Review of a minibinder design against a HEPN domain protein

The target was the pEK499-p136 HEPN domain-containing protein from Bacteroidota.

Target sequence: MKLDKKVNEMKDDSDFLVEWAVWGDLQSKSDLELILLRGHILIDKVLFIALNRKRFQNCDTFSFHSKVKAIETTMFFDKEKHEFIYMPLHELNNLRNKLAHEIDFTFRNGEFEKWSIKILKNLDGTKYTKFTRRTKIINSFSFLAKAILDLS

Starting minibinder sequence: MNLFDVLFNLIFNALVSDEEDRAELYEAIKSIKKEARAVLDDPDFDPDDARKLIRKAVERLEKIKEKLKQ

Computed backbone of the complex, before any changes:
């Protein structure tokens, strides 16, 4: 009991710092392409943290998609409650793949911003929905990271 | 080096380190969180204040990293 309490306190403190560090990393990026590419890497690392806590072996070799699928199968998972976590994760991966592979990919259709608004509304970040597009997107990565860490 | 990278390396390297080094790292994390909470809980926070806290946090964590090399 005392050991479990200390372990939970260390997890909560480190998770807060990881969430904040995601924000800090992305806050320094100059444009939306860099935010998407770097944010995808950061979330991939957060997924790794969560899977490593569940002692999933060799998850460092998994693709982003495989890490998302592993979370769905290895962690306690309520599909209605957790839809707002795994669907944005798949959408993020799709956005990053479009940027990486489509010569004429553009943010003008608002897809990245729409992704961010869904996350903020569903993961307790509604107060950020009135800020700039960049601010909404950056904070969405932080709220998504927190949600992933909370599952672990 | 940015906060995410230094934090990621220290947290996972601390799992294999001795108990005294882990305790120092966790006390630093706890202290950094307390300072950060005072600023970041307000969604209208000044980003410059947050960036100053990030620099301070990185400096402290880098010192702990250097101690682990000794």
């Amino acid at each position: 009991m005392k050991l479990d309490k200390k372990v939970n306190e260390m997890k909560d403190d480190s998770d807060f710092l990881v969430e904040w560090a995601v924000w800090g990393d992305l806050q320094s990026k100059s444009d939306l392409e860099l935010i998407l590419l770097r944010g995808h890497i950061l979330i991939d690392k957060v997924l790794f943290i969560a899977l490593n806590r569940k002692r999933f072996q060799n998850c460092d070799t998994f693709s982003f998609h495989s890490k998302v699928k592993a979370i769905e199968t290895t962690m306690f998972f309520d599909k209605e409650k957790h839809e707002f976590i795994y669907m944005p994760l798949h959408e993020l991966n799709n956005l990053r793949n479009k940027l990486a592979h489509e010569i004429d990919f553009t943010f003008r259709n608002g897809e990245f911003e729409k992704w961010s608004i869904k996350i903020l509304k569903n993961l307790d970040g509604t107060k950020y929905t009135k800020f700039t597009r960049r601010t909404k997107i950056i904070n969405s990565f932080s709220f998504l990271a927190k949600a992933i860490l909370d599952l672990s | 080096m940015n906060l995410f990278d230094v934090l990621f390396n220290l947290i996972f390297n601390a799992l294999v380190s001795d108990e005294e080094d882990r305790a120092e790292l966790y006390e630093a994390i706890k202290s950094i969180k307390k300072e950060a909470r005072a600023v970041l809980d307000d969604p209208d926070f000044d980003p410059d204040d947050a960036r100053k806290l990030i620099r301070k946090a990185v400096e402290r964590l880098e010192k702990i990293k250097e101690k682990l090399k000794q």

All structures and binding effects described here were computed, and none was measured in an experiment.

Round 1 made I29→Y in binder helix 2, where isoleucine lay against target D13 and L17. The model expected binding to fall sharply, and the starting design was kept. The variant could not be placed reliably on the target, perhaps because the tyrosine ring was too bulky for this site.

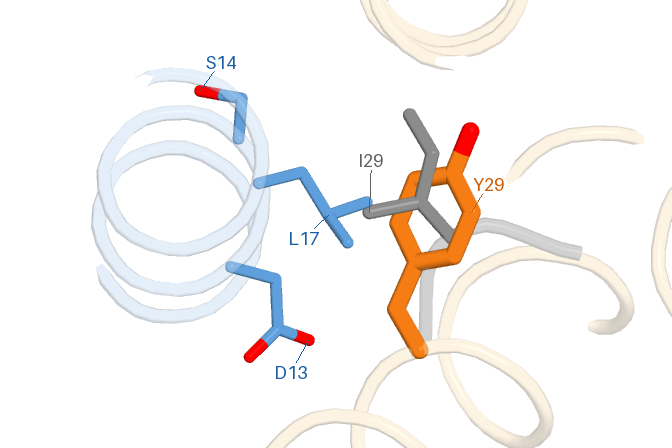
Binder I29→Y, with the old side chain in gray, the new one in orange, and target D13, S14 and L17 in blue. Only one of the repeated predictions is pictured each time, with dashes for its possible hydrogen bonds; the text counts only contacts that most of the models share.

Round 2 combined F12→Q + I29→L + A36→V. Binder F12, in helix 1, had touched target I49; in helix 2, I29 had touched target D13 and L17, and A36 target F16 and W20. Predicted binding went up, making this the best design so far. Glutamine met target F48, leucine reached M10, S14 and L17, and valine kept alanine's partners. The aliphatic replacements may have fitted the target helix more closely, but this round could not apportion credit.

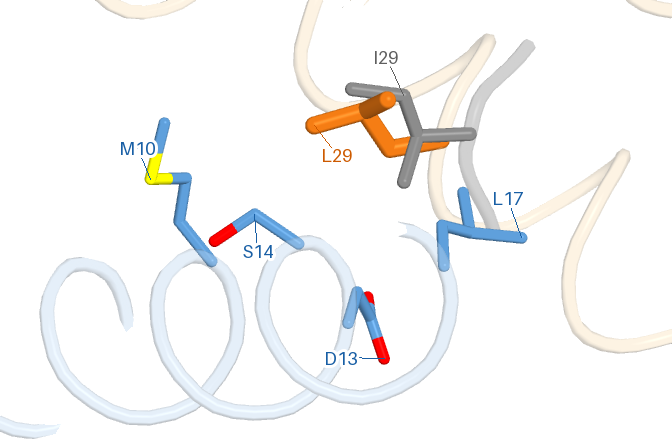
Binder I29→L beside target M10, D13, S14 and L17.

Round 3 tried K30→L in helix 2, where lysine only grazed target D13. The computed verdict was strongly unfavorable, and lysine stayed. Leucine also grazed D13, while binder Q12 gained a hydrogen bond to target N52 and binder L29 lost target S14. These small changes did not explain so large a drop.

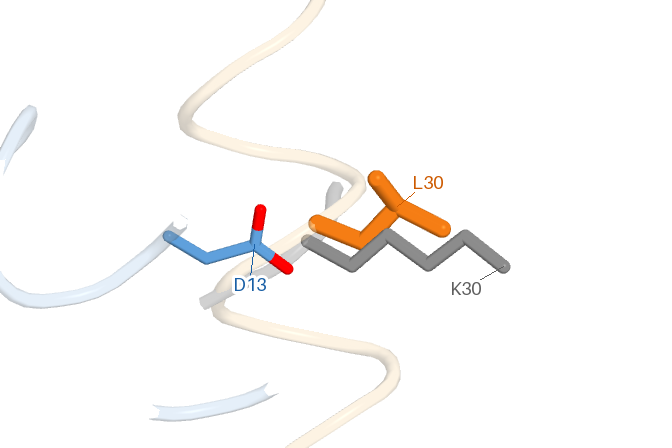
Binder K30→L beside target D13.

Round 4 made L3→K in helix 1, replacing a leucine that rested on target W20 and A21. Afterward, predicted affinity was far lower, and the substitution was dropped. No dependable binding arrangement emerged, plausibly because a charged group was costly to bury against this nonpolar patch.

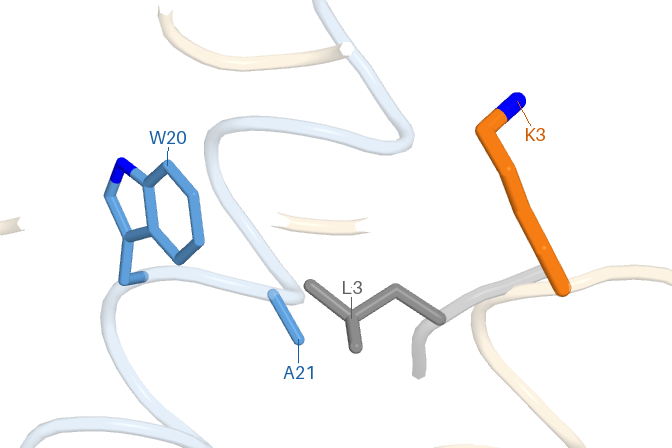
Binder L3→K beside target W20 and A21.

Round 5 tested L3→M at the same contact with target W20 and A21. The model judged it detrimental, so leucine remained. Methionine kept both partners and added target L17. Binder F4 gained target V18 and binder Q12 hydrogen-bonded to target N52, but binder L53 lost target W20. The added contacts may not have repaid that loss or the cost of ordering a more flexible side chain.

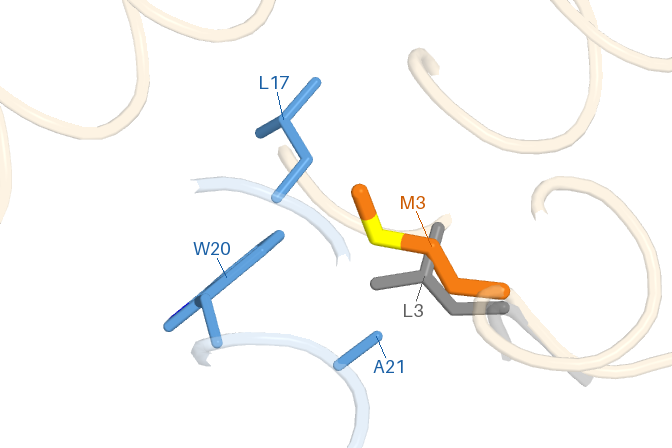
Binder L3→M beside target L17, W20 and A21.

Round 6 combined L3→F + F8→A + Q12→F in helix 1. Leucine had touched target W20 and A21, phenylalanine K45, F48 and I49, and glutamine F48. Relative to the best design so far, the variant reduced predicted binding and was set aside. Binder F3 met target L17 and A21, A8 retained only target F48, and F12 brushed target N52. The salt bridge from binder D5 to target R38 also disappeared. Removing the ring at position 8 probably cost packing, though its effect was not isolated.

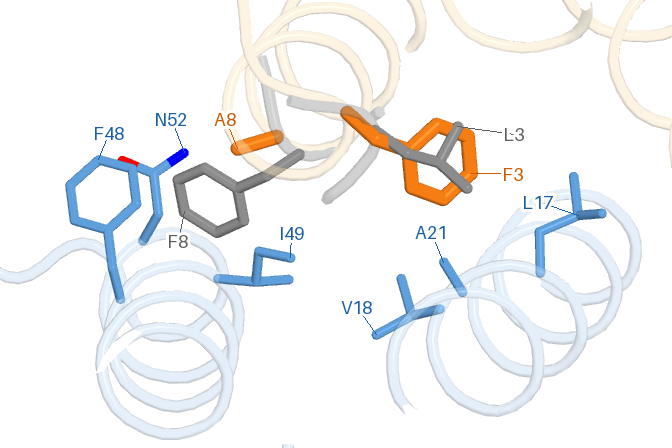
Binder L3→F + F8→A near target L17, A21, F48 and I49, with the old binder laid onto the new pose.

Round 7 made L53→K in helix 3, where leucine leaned on target W20. Binding was expected to fall steeply, and the substitution was not kept. Lysine had no consistent target partner, although binder F4 gained target V18. A charge here probably disrupted the nonpolar surroundings of the tryptophan, and possibly the binder's own core.

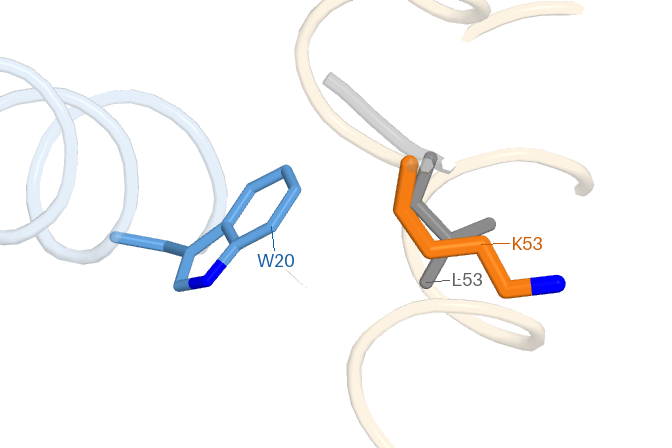
Binder L53→K beside target W20.

Round 8 tried L3→H, again replacing the leucine against target W20 and A21. Modeled binding went down a long way, and leucine was retained. As with lysine, the binder's placement became uncertain. Both polar replacements fared worse than methionine, suggesting a need for a hydrophobic side chain.

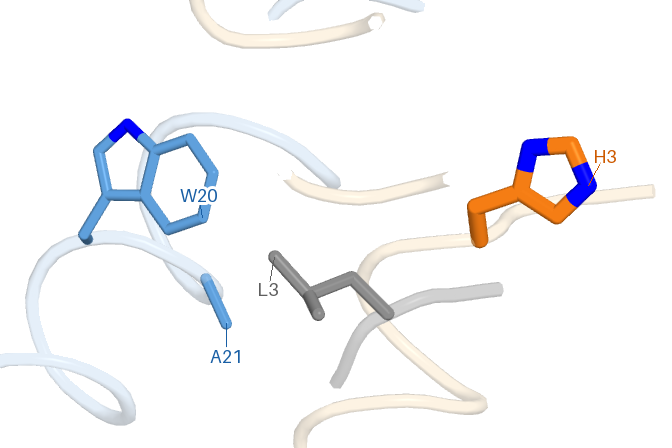
Binder L3→H near target W20 and A21, with the variant laid onto the earlier design's pose.

Round 9 combined L7→Y + V36→L + R37→S. In helix 1, leucine had touched target L17 and V18; in helix 2, valine had touched target F16 and W20, and arginine F16. The predicted verdict was unfavorable, and none was carried forward. The binder shifted, with tyrosine hydrogen-bonding to target S14 and R53 and lying against V18 and I49. Binder L36 kept only target F16, which S37 scarcely reached. Binder P47 gained target W23, but binder L3, F8 and Q12 each lost contact with a partner. The larger side chains may together have displaced the binder more than the new hydrogen bonds could offset.

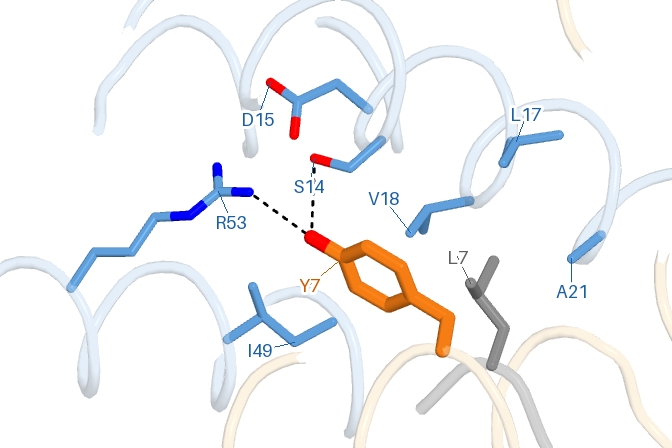
Binder L7→Y among target S14, L17, V18, I49 and R53.

Round 10 made I54→D in helix 3, where isoleucine sat against target W20. After the substitution, predicted affinity was higher, and this became the best design so far. Aspartate formed a hydrogen bond to W20, presumably through the indole NH. Binder L40 and A50 now touched that tryptophan in place of L3 and L53, and binder F4 gained target V18. Giving the ring's polar edge an acceptor, while nonpolar neighbors covered the rest, was the likely benefit.

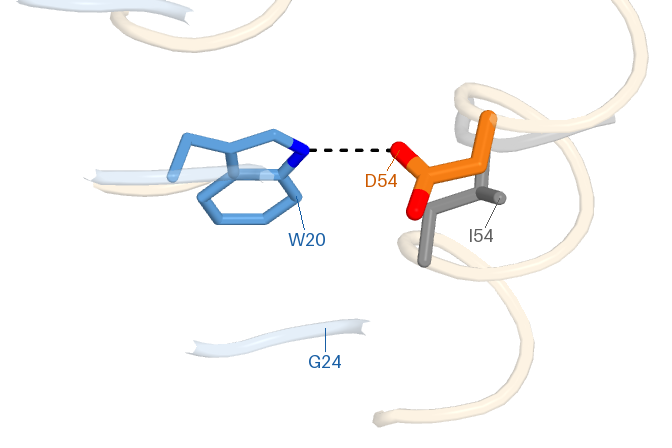
Binder I54→D beside target W20 and G24.

Round 11 tested R51→Q in helix 3, where arginine had no lasting contact with the target. The model rated it beneficial, and it was carried into the best design so far. Glutamine only skimmed target S28, so the contacts offered no clear explanation.

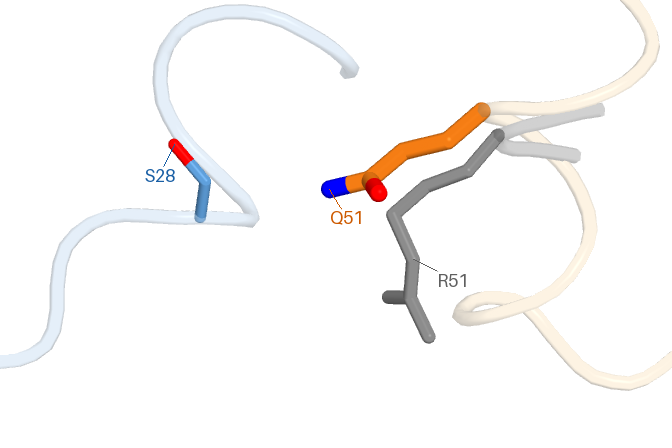
Binder R51→Q beside target S28.

Round 12 made F8→M in helix 1, where the ring covered target K45, F48 and I49. Against the best design so far, this did essentially nothing to predicted binding, and phenylalanine stayed. Methionine kept target K45 and I49 and traded F48 for V18, suggesting that another large hydrophobic side chain could do the same job.

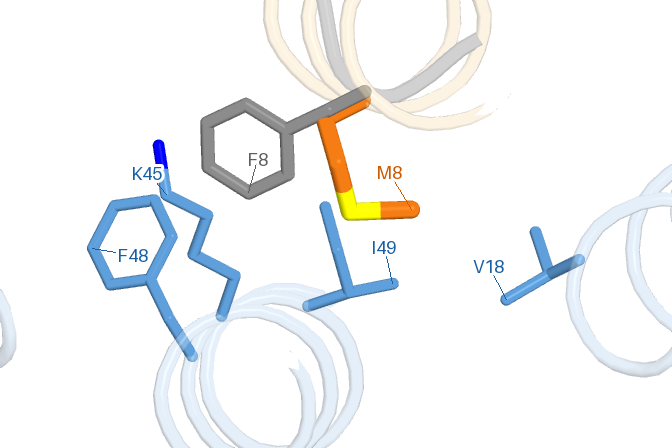
Binder F8→M beside target V18, K45, F48 and I49.

Round 13 tried D5→Y in helix 1, where aspartate formed a salt bridge with target R38. The model expected binding to fall, so aspartate was kept. Tyrosine lay against R38, but that neutral contact apparently did not replace the attraction between opposite charges.

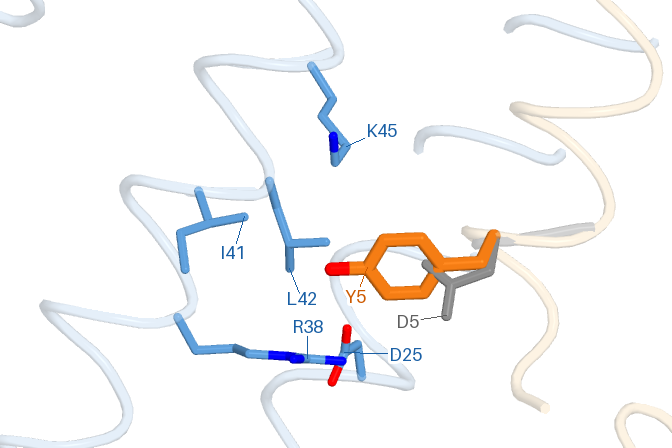
Binder D5→Y near target D25, R38, L42 and K45.

Round 14 combined F4→K + L29→R + L40→Y. Binder F4, in helix 1, had nestled among target V18, A21, V22, L42, K45 and V46. In helix 2, L29 had touched target M10, S14 and L17, and L40 target W20 and Y128. Computed binding went down drastically, and the variant was discarded. No reliable complex was predicted. Putting charges into two largely nonpolar sites was a plausible cause, though no single substitution could be blamed.

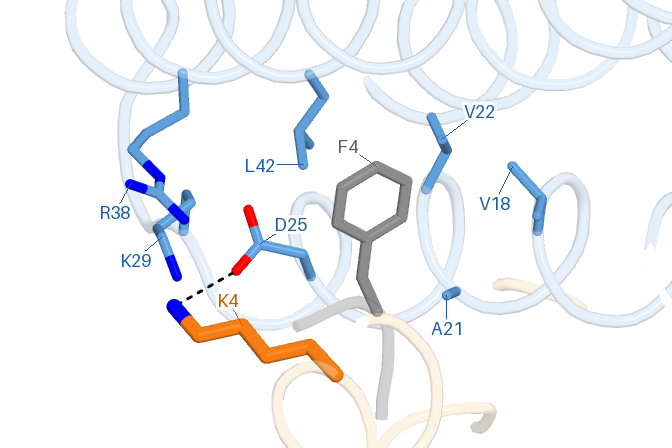
Binder F4→K near target V18, A21, V22 and L42.

Round 15 made D5→F, again replacing the salt-bridge partner of target R38. The modeled verdict was unfavorable, and aspartate remained. Phenylalanine settled against target L42 and K45, while binder K33 lost target L17. The two aromatic replacements found different partners yet both fell behind, pointing to the missing negative charge.

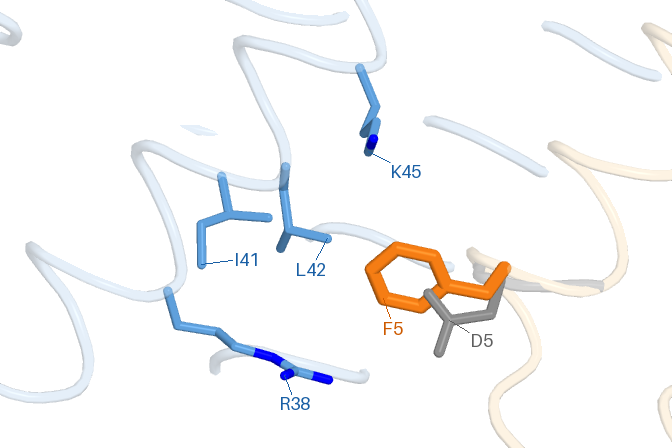
Binder D5→F beside target R38, I41, L42 and K45.

Round 16 combined L3→F + F4→I + K30→L. Leucine had touched target A21, phenylalanine had occupied the site around target V22, L42 and V46, and lysine had lightly met target D13. Predicted affinity afterward was much lower, and all three were dropped. The binder's position was too uncertain to assign contacts. K30→L had already fared badly alone, so the decline could not be pinned on helix 1.

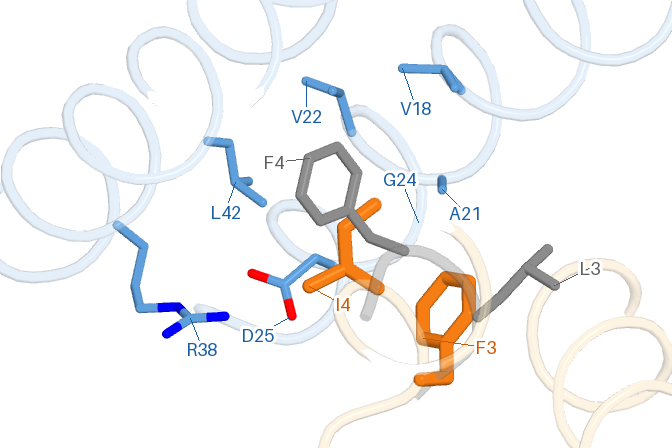
Binder L3→F + F4→I near target V18, A21, V22 and L42.

Round 17 tested L3→K + F8→M + A50→S. In helix 1, leucine had touched target A21 and phenylalanine K45, F48 and I49; in helix 3, alanine had touched target W20. The model found the variant highly detrimental, and it was not adopted. Lysine hardly reached target G24 and D25, methionine met V18, K45 and I49, and serine had no stable partner. Binder D5 gained a salt bridge to target K45 and binder A57 reached target W20, but that tryptophan lost binder L40 and its hydrogen bond to D54. Since F8→M alone had been neutral, the likelier cause was lysine, possibly with serine.

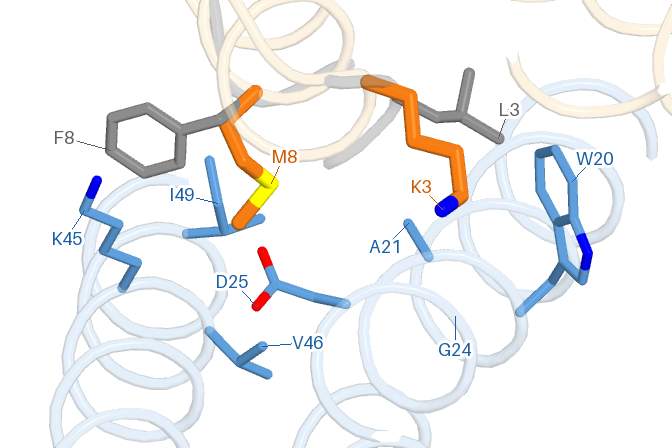
Binder L3→K + F8→M near target A21, G24, D25, K45 and I49.

Round 18 made D54→Y in helix 3, where aspartate hydrogen-bonded to target W20. Compared with the best design so far, it greatly reduced predicted binding, and aspartate stayed. Tyrosine pressed against target W20 and G24 without that bond. Binder L3 regained the tryptophan while L40 and A50 lost it, and binder I11 lost target I49. The ring probably both removed a useful polar contact and crowded its neighbors.

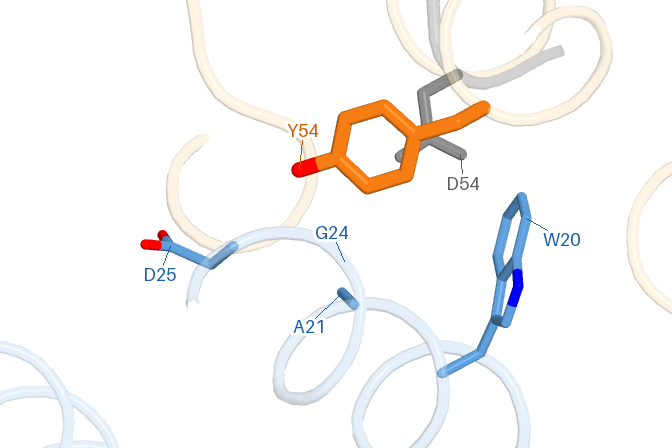
Binder D54→Y beside target W20, A21, G24 and D25.

Round 19 tried V36→A in helix 2, restoring the starting residue where valine touched target F16 and W20. The model expected binding to fall substantially, so valine was kept. Alanine reached both rings, but binder F4, I11 and K33 lost target V18, S14 and L17, respectively, and binder D5 came near the like-charged target D25. Binder L3 and L15 gained target W20 and N52, respectively. Valine's extra methyl groups probably filled space and helped seat the binder, suggesting that it had contributed in round 2.

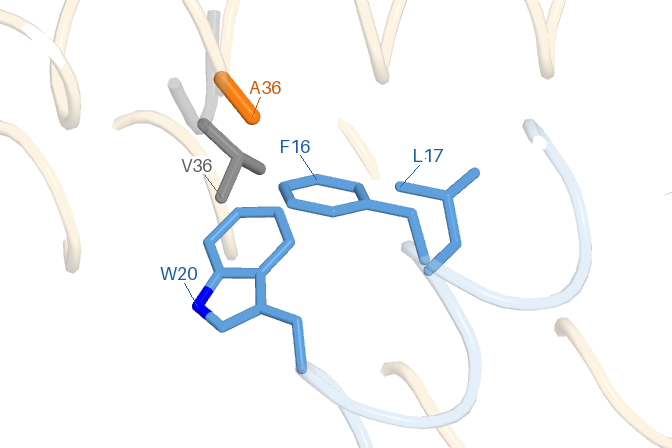
Binder V36→A beside target F16, L17 and W20.

The best design overall came from round 11 and carried F12→Q + I29→L + A36→V + R51→Q + I54→D. It was predicted to bind far better than the start, with a confidently modeled interface.

Final sequence: MNLFDVLFNLIQNALVSDEEDRAELYEALKSIKKEVRAVLDDPDFDPDDAQKLDRKAVERLEKIKEKLKQ

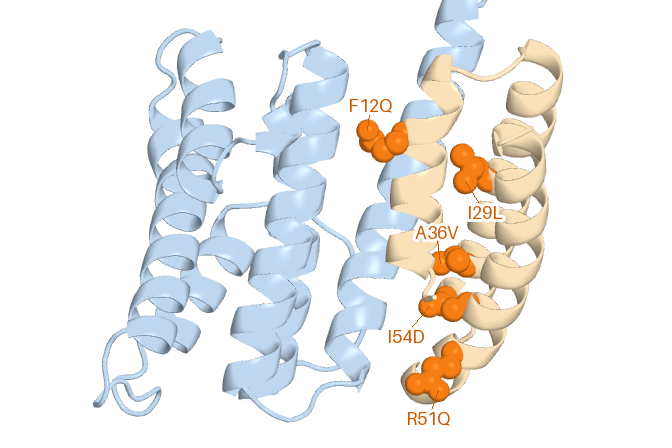
The whole final complex, with the target in pale blue, the binder in pale orange, and side chains that differ from the start as orange spheres.

The predictions favored closely fitted hydrophobic side chains along the target's helical surface. In binder helix 1, F4 occupied the site around target V18, V22, L42 and V46, and L7 covered target L17 and V18, although neither was varied alone. Position 3 did best with leucine, and position 8 accepted phenylalanine or methionine against target K45 and I49. In helix 2, the clearest preference was for valine over alanine at position 36, against target F16 and W20. Leucine at 29 was part of a favorable combination, and L40 added cover for target W20.

The favored polar contacts were binder D5 with target R38 and binder D54 with target W20. Binder K33 also paired with target D13 but was never varied. Lysine at 30 and glutamine at 51 were preferred despite little direct contact. The predictions argued against lysine or histidine at binder position 3, lysine at 53, tyrosine at 29, and aromatic rings in place of either aspartate. Extra contacts alone were a poor guide, since several variants gained hydrogen bonds or packing partners and still lost predicted affinity.